# Shaping a minibinder for the methyltransferase RsmD

One lysine stands out at this site on bacterial ribosomal RNA small subunit methyltransferase D (RsmD). Sitting on a strand beside a helix, it offers a binder both a charged tip and a long, greasy stem.

Target sequence: MRIISGKFKGKRIIAPKSIKARPTTDFAKESLFNILEHKFDFQGADVLDLFAGTGNISYELISRGAAHVTAVDVSLASYKFINTFAHENEMNIKCIKADVFKFLKRQQNSYPLIFADPPYALKEISQLPNLIFDHNWLSSEGLLIIEHSQETSFKDHPRLIDHRKYSRVNFSFFE

Starting 66-residue minibinder: DDELEYEIDFPDGTIVFIEINRKEKKIEILFMFANGDQIYIMIQDKGGKIHIKIVIYPDPDAERNQ

Folding the sequences together gives this model.
Amino acid sequence: MRIISGKFKGKRIIAPKSIKARPTTDFAKESLFNILEHKFDFQGADVLDLFAGTGNISYELISRGAAHVTAVDVSLASYKFINTFAHENEMNIKCIKADVFKFLKRQQNSYPLIFADPPYALKEISQLPNLIFDHNWLSSEGLLIIEHSQETSFKDHPRLIDHRKYSRVNFSFFE
Amino acid sequence: DDELEYEIDFPDGTIVFIEINRKEKKIEILFMFANGDQIYIMIQDKGGKIHIKIVIYPDPDAERNQ
């Protein structure tokens, strides 16, 4: 996996196999950011990356000009890798080890951009947008992106603004 | 039973997380302080030798304000 664009373009991300997160494909990441750069100005943004895994999305966001990323993952392996990779490359990323659903209920902060890539089998995915909205995590005019499988649908959600499908990967966009 | 996890929540928002992996003979402790600072400690018996690693992760927002 490589950073696609920006300050760190071409930097390799070599994560240990102990991280049991679903690997993001280069195609899915490229497709997401091709859409996202038309919807959002990354420069100077504070971003929340939920279910961060290897930190792949977090690094891309920093490379493209985000000011700060808060990455959240339940895995200690992800926590260690993300903080080490960010420190070694002087990326402004802070990883928090937490269950995302507990994190969203315990703390109060807001972000102009939130990305979430929950495990596809997680039953609570359908609750995720409302949990974020009800706890005021999304700032005014902010953008929430959730990656999911075709088994999950947000088609009737009142804040859904776009849905894109790339093979087995789906991105739902909320305001 | 090879992995045990404990979470200790403090009133000020500090969280201490402890993971014990009996198979790897390893204890990992993570302090997440309310101010954003974090300390990671790993203690592992590896081939009869005790290995200790301590890492301090300062809040990157504090660095950005310099």

That lysine is target K97. The binder's F17, L30 and M32 lie against it, and E19 pairs with its charge. Binder strands 2 to 5 cover target helix residues L76, Y79, K80 and N83, while two acids on strand 1 reach target R106. Every structure and outcome here comes from prediction, and none from measurement. Each step makes changes to the template, the best binder so far.

## Step 1: E19R + M32Q + E63R

With E19R + M32Q + E63R in place, the target is predicted to be engaged far better than by the starting design. On strand 3, Q32 still rests against target K97 and adds a hydrogen bond to its backbone, which a methionine side chain cannot readily supply. Binder R19 gives up the K97 salt bridge but stays on target L76, E7 gains a bridge to target K102, and loop position 63 remains without a steady partner. The backbone bond is a plausible cause, though it is not isolated. All three changes enter the template.

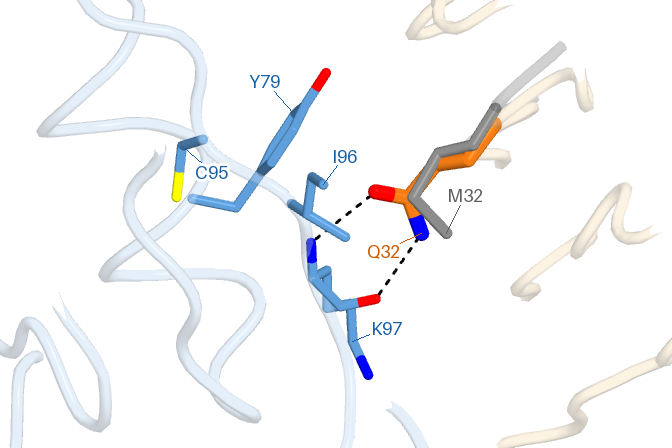
M32Q beside target Y79 and K97, with the old side chain gray, the new one orange and target residues blue. Throughout, dashed lines are the polar contacts of just the one model drawn; a bond that most other predictions lack is treated as absent in the text.

## Step 2: R19P + E28M + D59N

The R19P + E28M + D59N variant's predicted engagement fades sharply, and no reliable pose emerges. In the template, R19 and E28 touch target L76, E28 pairs with target K80, and loop residue D59 hydrogen-bonds to target H87. Proline probably disrupts strand 2, and methionine cannot keep a salt bridge. The template stays.

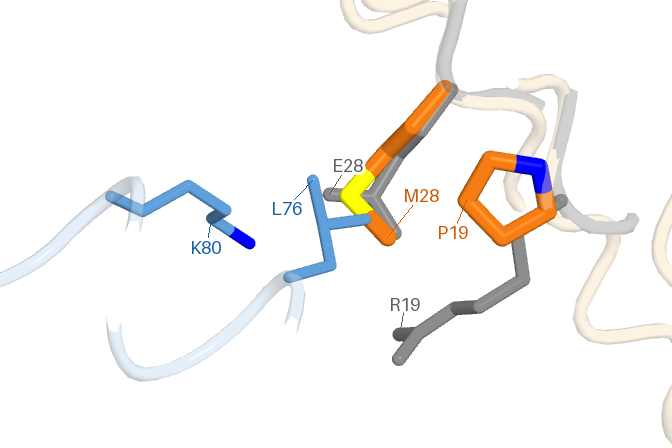
E28M + R19P overlaid on the template's pose, near target L76 and K80.

## Step 3: D9Q + L30M

Under D9Q + L30M, modelled binding is severely impaired, with no convincing complex, so both are dropped. Glutamine removes the strand 1 charge that pairs with target K102 and R106. Flexible methionine may also fit less snugly than leucine against target Y79 and K97. Either could be responsible.

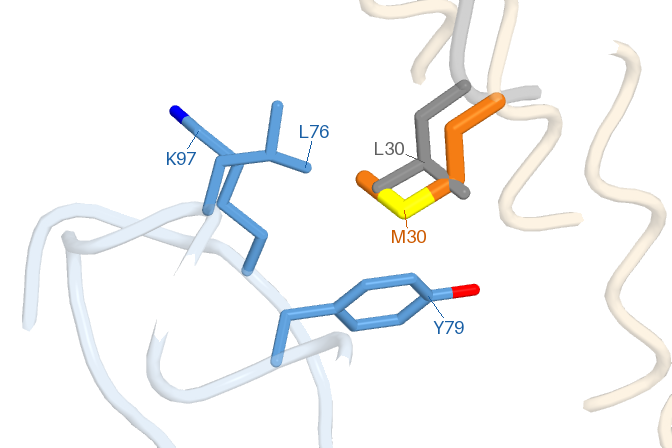
L30M among target L76, Y79 and K97.

## Step 4: D12N + Q32M

With D12N + Q32M, the target is expected to be held far less well than by the template, which stands. Binder loop residue D12 has no steady contact, so suspicion falls on losing Q32's bond to the target K97 backbone. Still, the starting design docks with methionine here, so that bond does not fully explain why this variant finds no dependable pose.

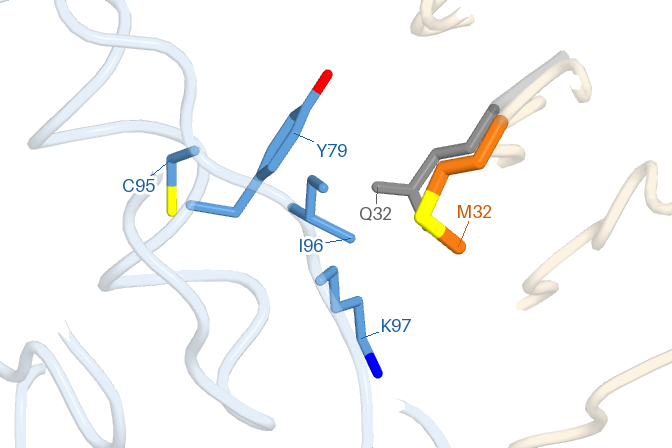
Q32M beside target Y79, C95, I96 and K97.

## Step 5: D9N + F17K

The D9N + F17K variant's computed engagement drops steeply, leaving its placement uncertain. Asparagine forfeits the salt bridges to target K102 and R106. On strand 2, lysine replaces a ring lying over target L76 and K97, and may repel the latter. Neither change is kept.

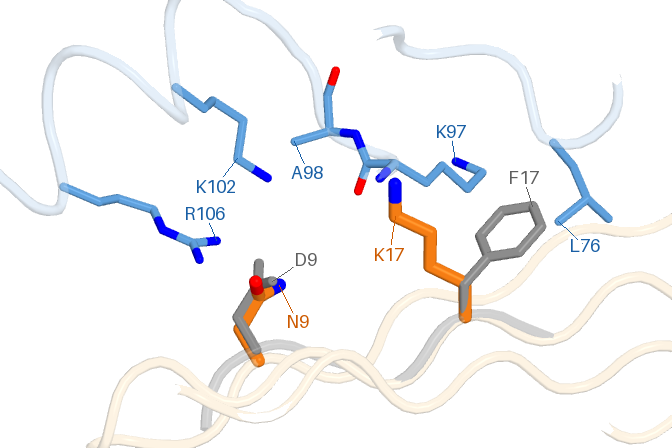
F17K + D9N on the template's pose, with target L76, K97, K102 and R106.

## Step 6: F17I + E28D

Binding under F17I + E28D is predicted to be impaired. Binder I17 keeps target K97 but loses L76, while D28, one carbon shorter than glutamate, keeps L76 but loses the bridge to target K80. Reach seems to matter, and new bridges from binder E5 and E7 to target K97 and R106, respectively, do not compensate. The template is unchanged.

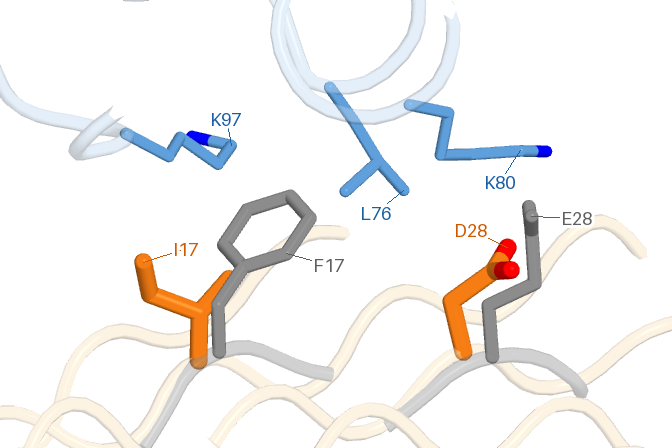
E28D + F17I facing target L76, K80 and K97.

## Step 7: G13D + I15W

With G13D + I15W in place, modelled engagement is far worse than the template's, without a trustworthy pose, and both are discarded. Binder G13 has no steady partner and I15 only grazes target R106, so lost contacts explain little. Tryptophan may crowd the interface, or the start of strand 2 may need glycine's flexibility.

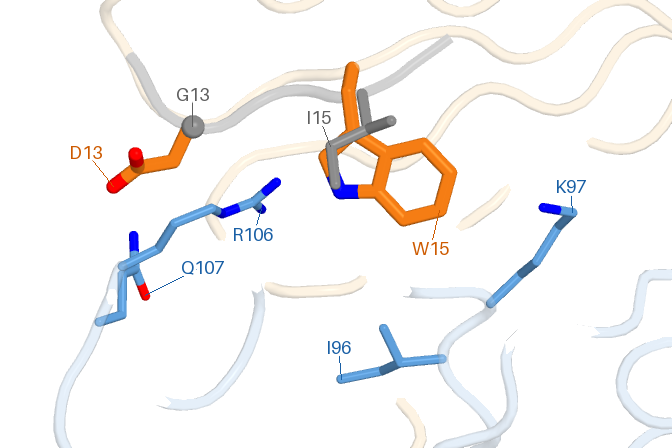
I15W + G13D overlaid on the template's pose, near target K97 and R106.

## Step 8: I15V + Q32A + Y40A

The I15V + Q32A + Y40A variant's predicted engagement collapses, and its docking is unresolved. Valine trims a marginal contact, but the alanines remove Q32's bond to the target K97 backbone and the strand 4 ring resting on target K80. Those look the costlier losses. The template remains.

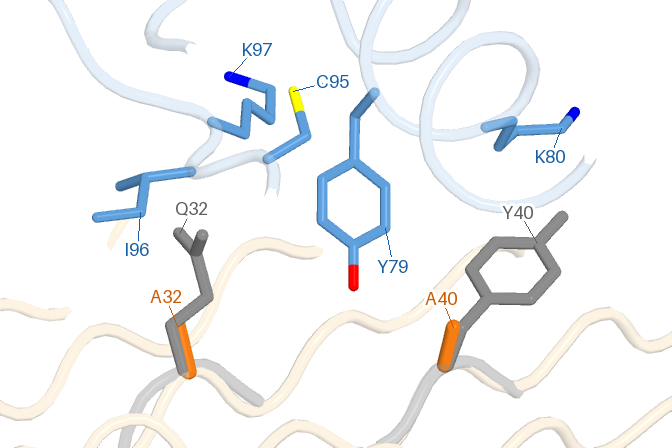
Q32A + Y40A on the template's pose, with target Y79, K80 and K97.

## Step 9: D9N + Q38K + Y40R

Under D9N + Q38K + Y40R, computed binding is badly impaired, with no settled pose, and nothing carries forward. The binder loses D9's charge, the glutamine that hydrogen-bonds to target Y79 and the C95 backbone, and the ring on target K80. Two added positive charges probably suit this lysine-rich surface poorly.

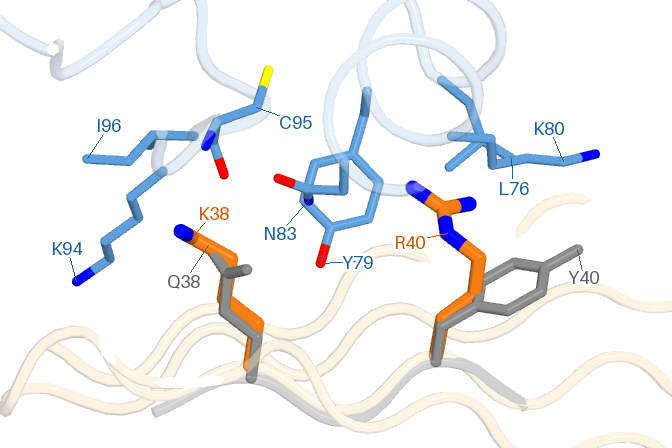
Q38K + Y40R overlaid on the template's pose, near target Y79, K80, K94 and C95.

## Step 10: E3K + Q38G + D59N

With E3K + Q38G + D59N, the target is predicted to be engaged better, and this becomes the template. G38 surrenders the bonds to target Y79 and C95, N59 leaves target H87 to brush H68 and K94, and position 3 has no steady contact either way. Elsewhere, binder L30 gains target L76, Q32 gains Y79, and Y40 hydrogen-bonds to K80. Removing the glutamine may let the sheet settle against the helix.

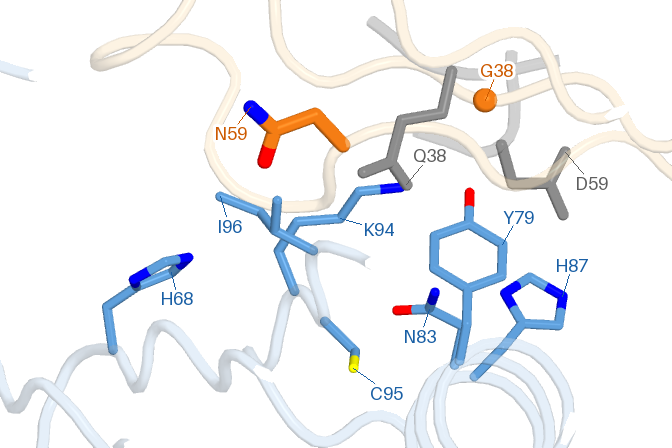
Q38G + D59N with target H68, Y79, H87, K94 and C95.

## Step 11: E28R + P60A + R64H

The E28R + P60A + R64H variant's modelled engagement weakens drastically, leaving no credible pose. Arginine puts a like charge where E28 pairs with target K80, a probable liability. The loop changes also remove the proline lying on target N92 and I93 and the arginine bridging to target D46. All three are set aside.

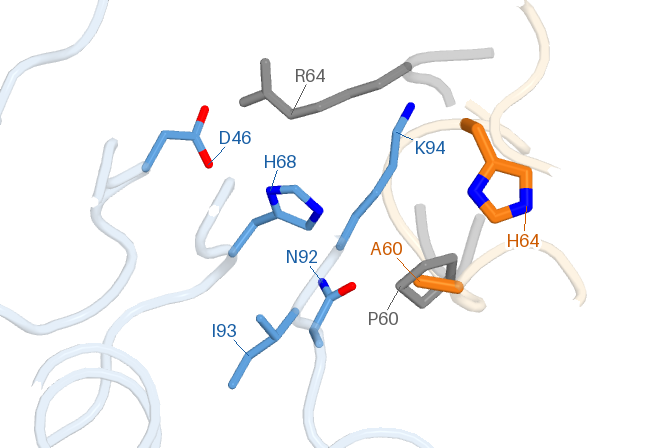
P60A + R64H near target D46, N92 and I93.

## Step 12: F17Y + R19H

Binding under F17Y + R19H is expected to be roughly preserved. Binder Y17 leaves target L76 but stays on K97 and bonds to its backbone, while H19 keeps L76. The new bond may be offset by other losses: binder D9 parts from target K102, Q32 from Y79, and P60 from N92. The template is retained.

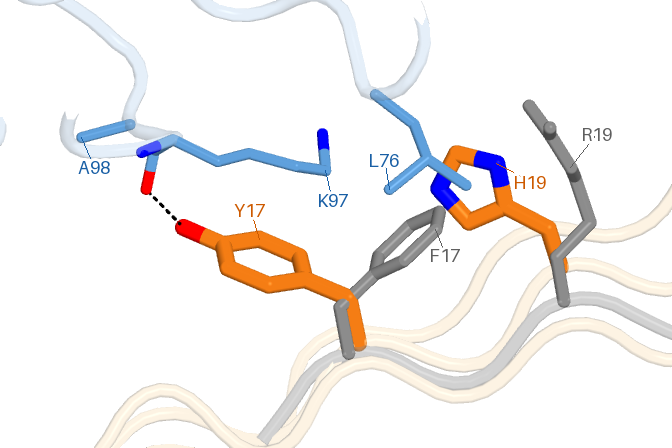
F17Y + R19H beside target L76, K97 and A98.

## Step 13: K3E + G47D

With K3E + G47D in place, predicted engagement is about as good as the template's, and neither is adopted. Neither position contacts the target steadily, before or after. Binder E5 gains a bridge to target K97, but R19 nears that same positive charge and R64 loses target D46. The reversal suggests that E3K contributes little in step 10.

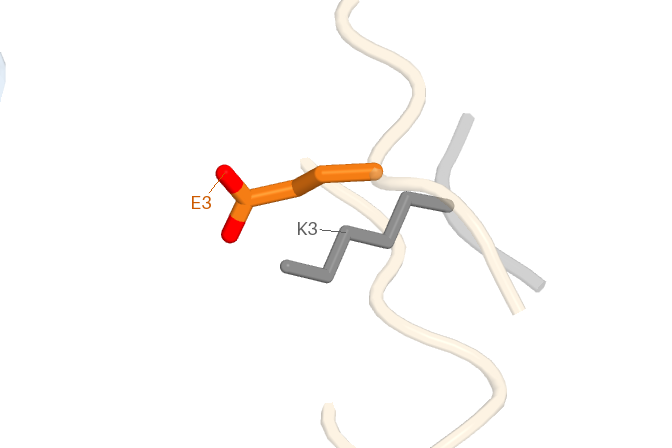
K3E, with no target residue close enough to be drawn.

## Step 14: I15V + D61F

The I15V + D61F variant's engagement is predicted to intensify. Where binder loop residue D61 touches only target H68, phenylalanine spreads across H68, N92, I93 and K94. That broader packing probably outweighs P60's lost contact with target N92 and R64's lost bridge to target D46. V15 merely skims target R106, making it the less likely contributor. Both changes join the template.

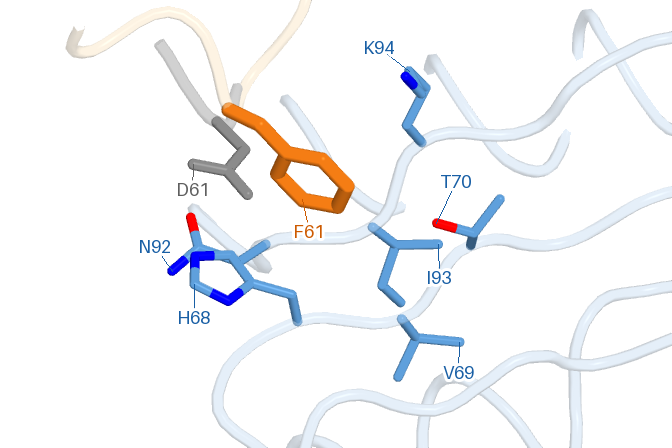
D61F against target H68, N92, I93 and K94.

## Step 15: V15Y + E28M + Y40R

Under V15Y + E28M + Y40R, modelled binding is heavily impaired, with no clear docking. Target K80 loses both its salt bridge from E28 and its hydrogen bond from Y40, and would face an arginine instead. A bulky ring at binder position 15 may add strain. The template holds.

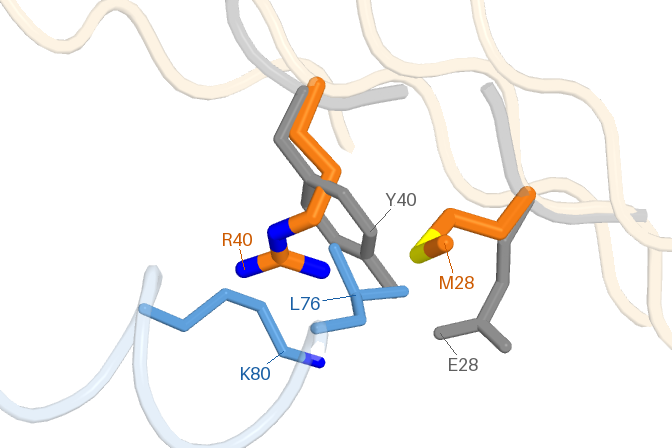
Y40R + E28M on the template's pose, beside target L76 and K80.

## Step 16: E7L + F17L + Y57S

With E7L + F17L + Y57S, computed engagement is far worse than the template's, the pose is unreliable, and all three are rejected. The leucines remove a bridge to target K102 and the ring over target L76 and K97. On strand 5, serine is presumably too small to replace a tyrosine spanning target Y79, K80 and N83.

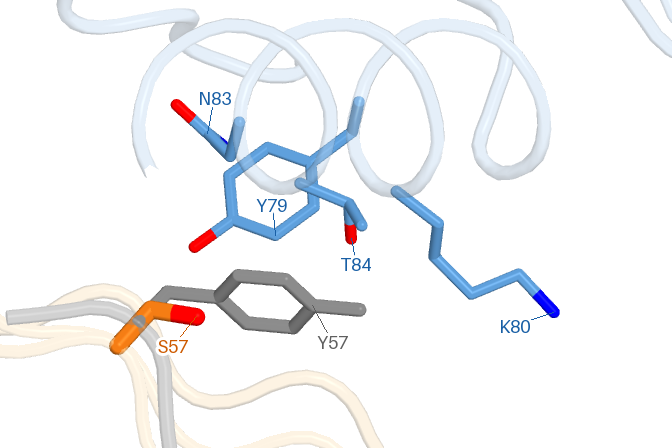
Y57S overlaid on the template's pose, near target Y79, K80 and N83.

## What this target wants

The best design comes from step 14. It carries E3K + I15V + E19R + M32Q + Q38G + D59N + D61F + E63R and is predicted to bind far better than the start, with a confidently modelled interface.

Final sequence: DDKLEYEIDFPDGTVVFIRINRKEKKIEILFQFANGDGIYIMIQDKGGKIHIKIVIYPNPFARRNQ

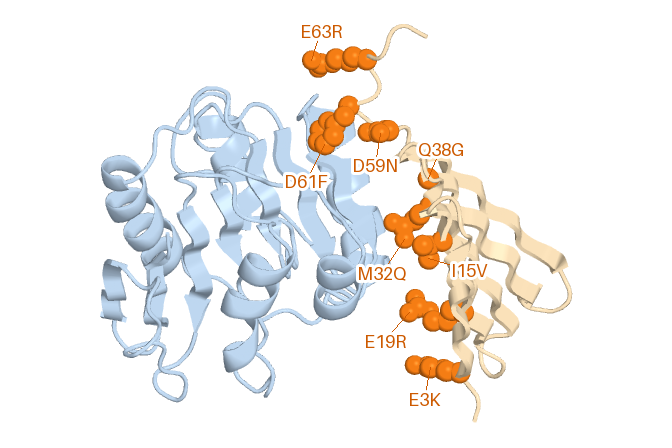
The final complex, target pale blue and binder pale orange, with side chains that differ from the start as orange spheres.

Because the changes come in groups, preferences at single positions are inferences. The predictions favor acids opposite the target's bases: binder E7 at K102, D9 at K102 and R106, and a full-length glutamate at 28 for K80. Around target L76, Y79 and K97, they favor an aromatic ring at binder position 17, leucine at 30 and a glutamine at 32 that bonds to the K97 backbone. Binder Y40 and Y57 cover the target helix, perhaps helped by glycine at 38, while F61 extends the interface to target H68 and N92 to K94.

The predictions disfavor variants that neutralize those acids, shrink the two tyrosines, or put positive charges at binder positions 17, 28, 38 or 40, although arginine is accommodated at 19. Large rings at 15 and proline within strand 2 also look best avoided.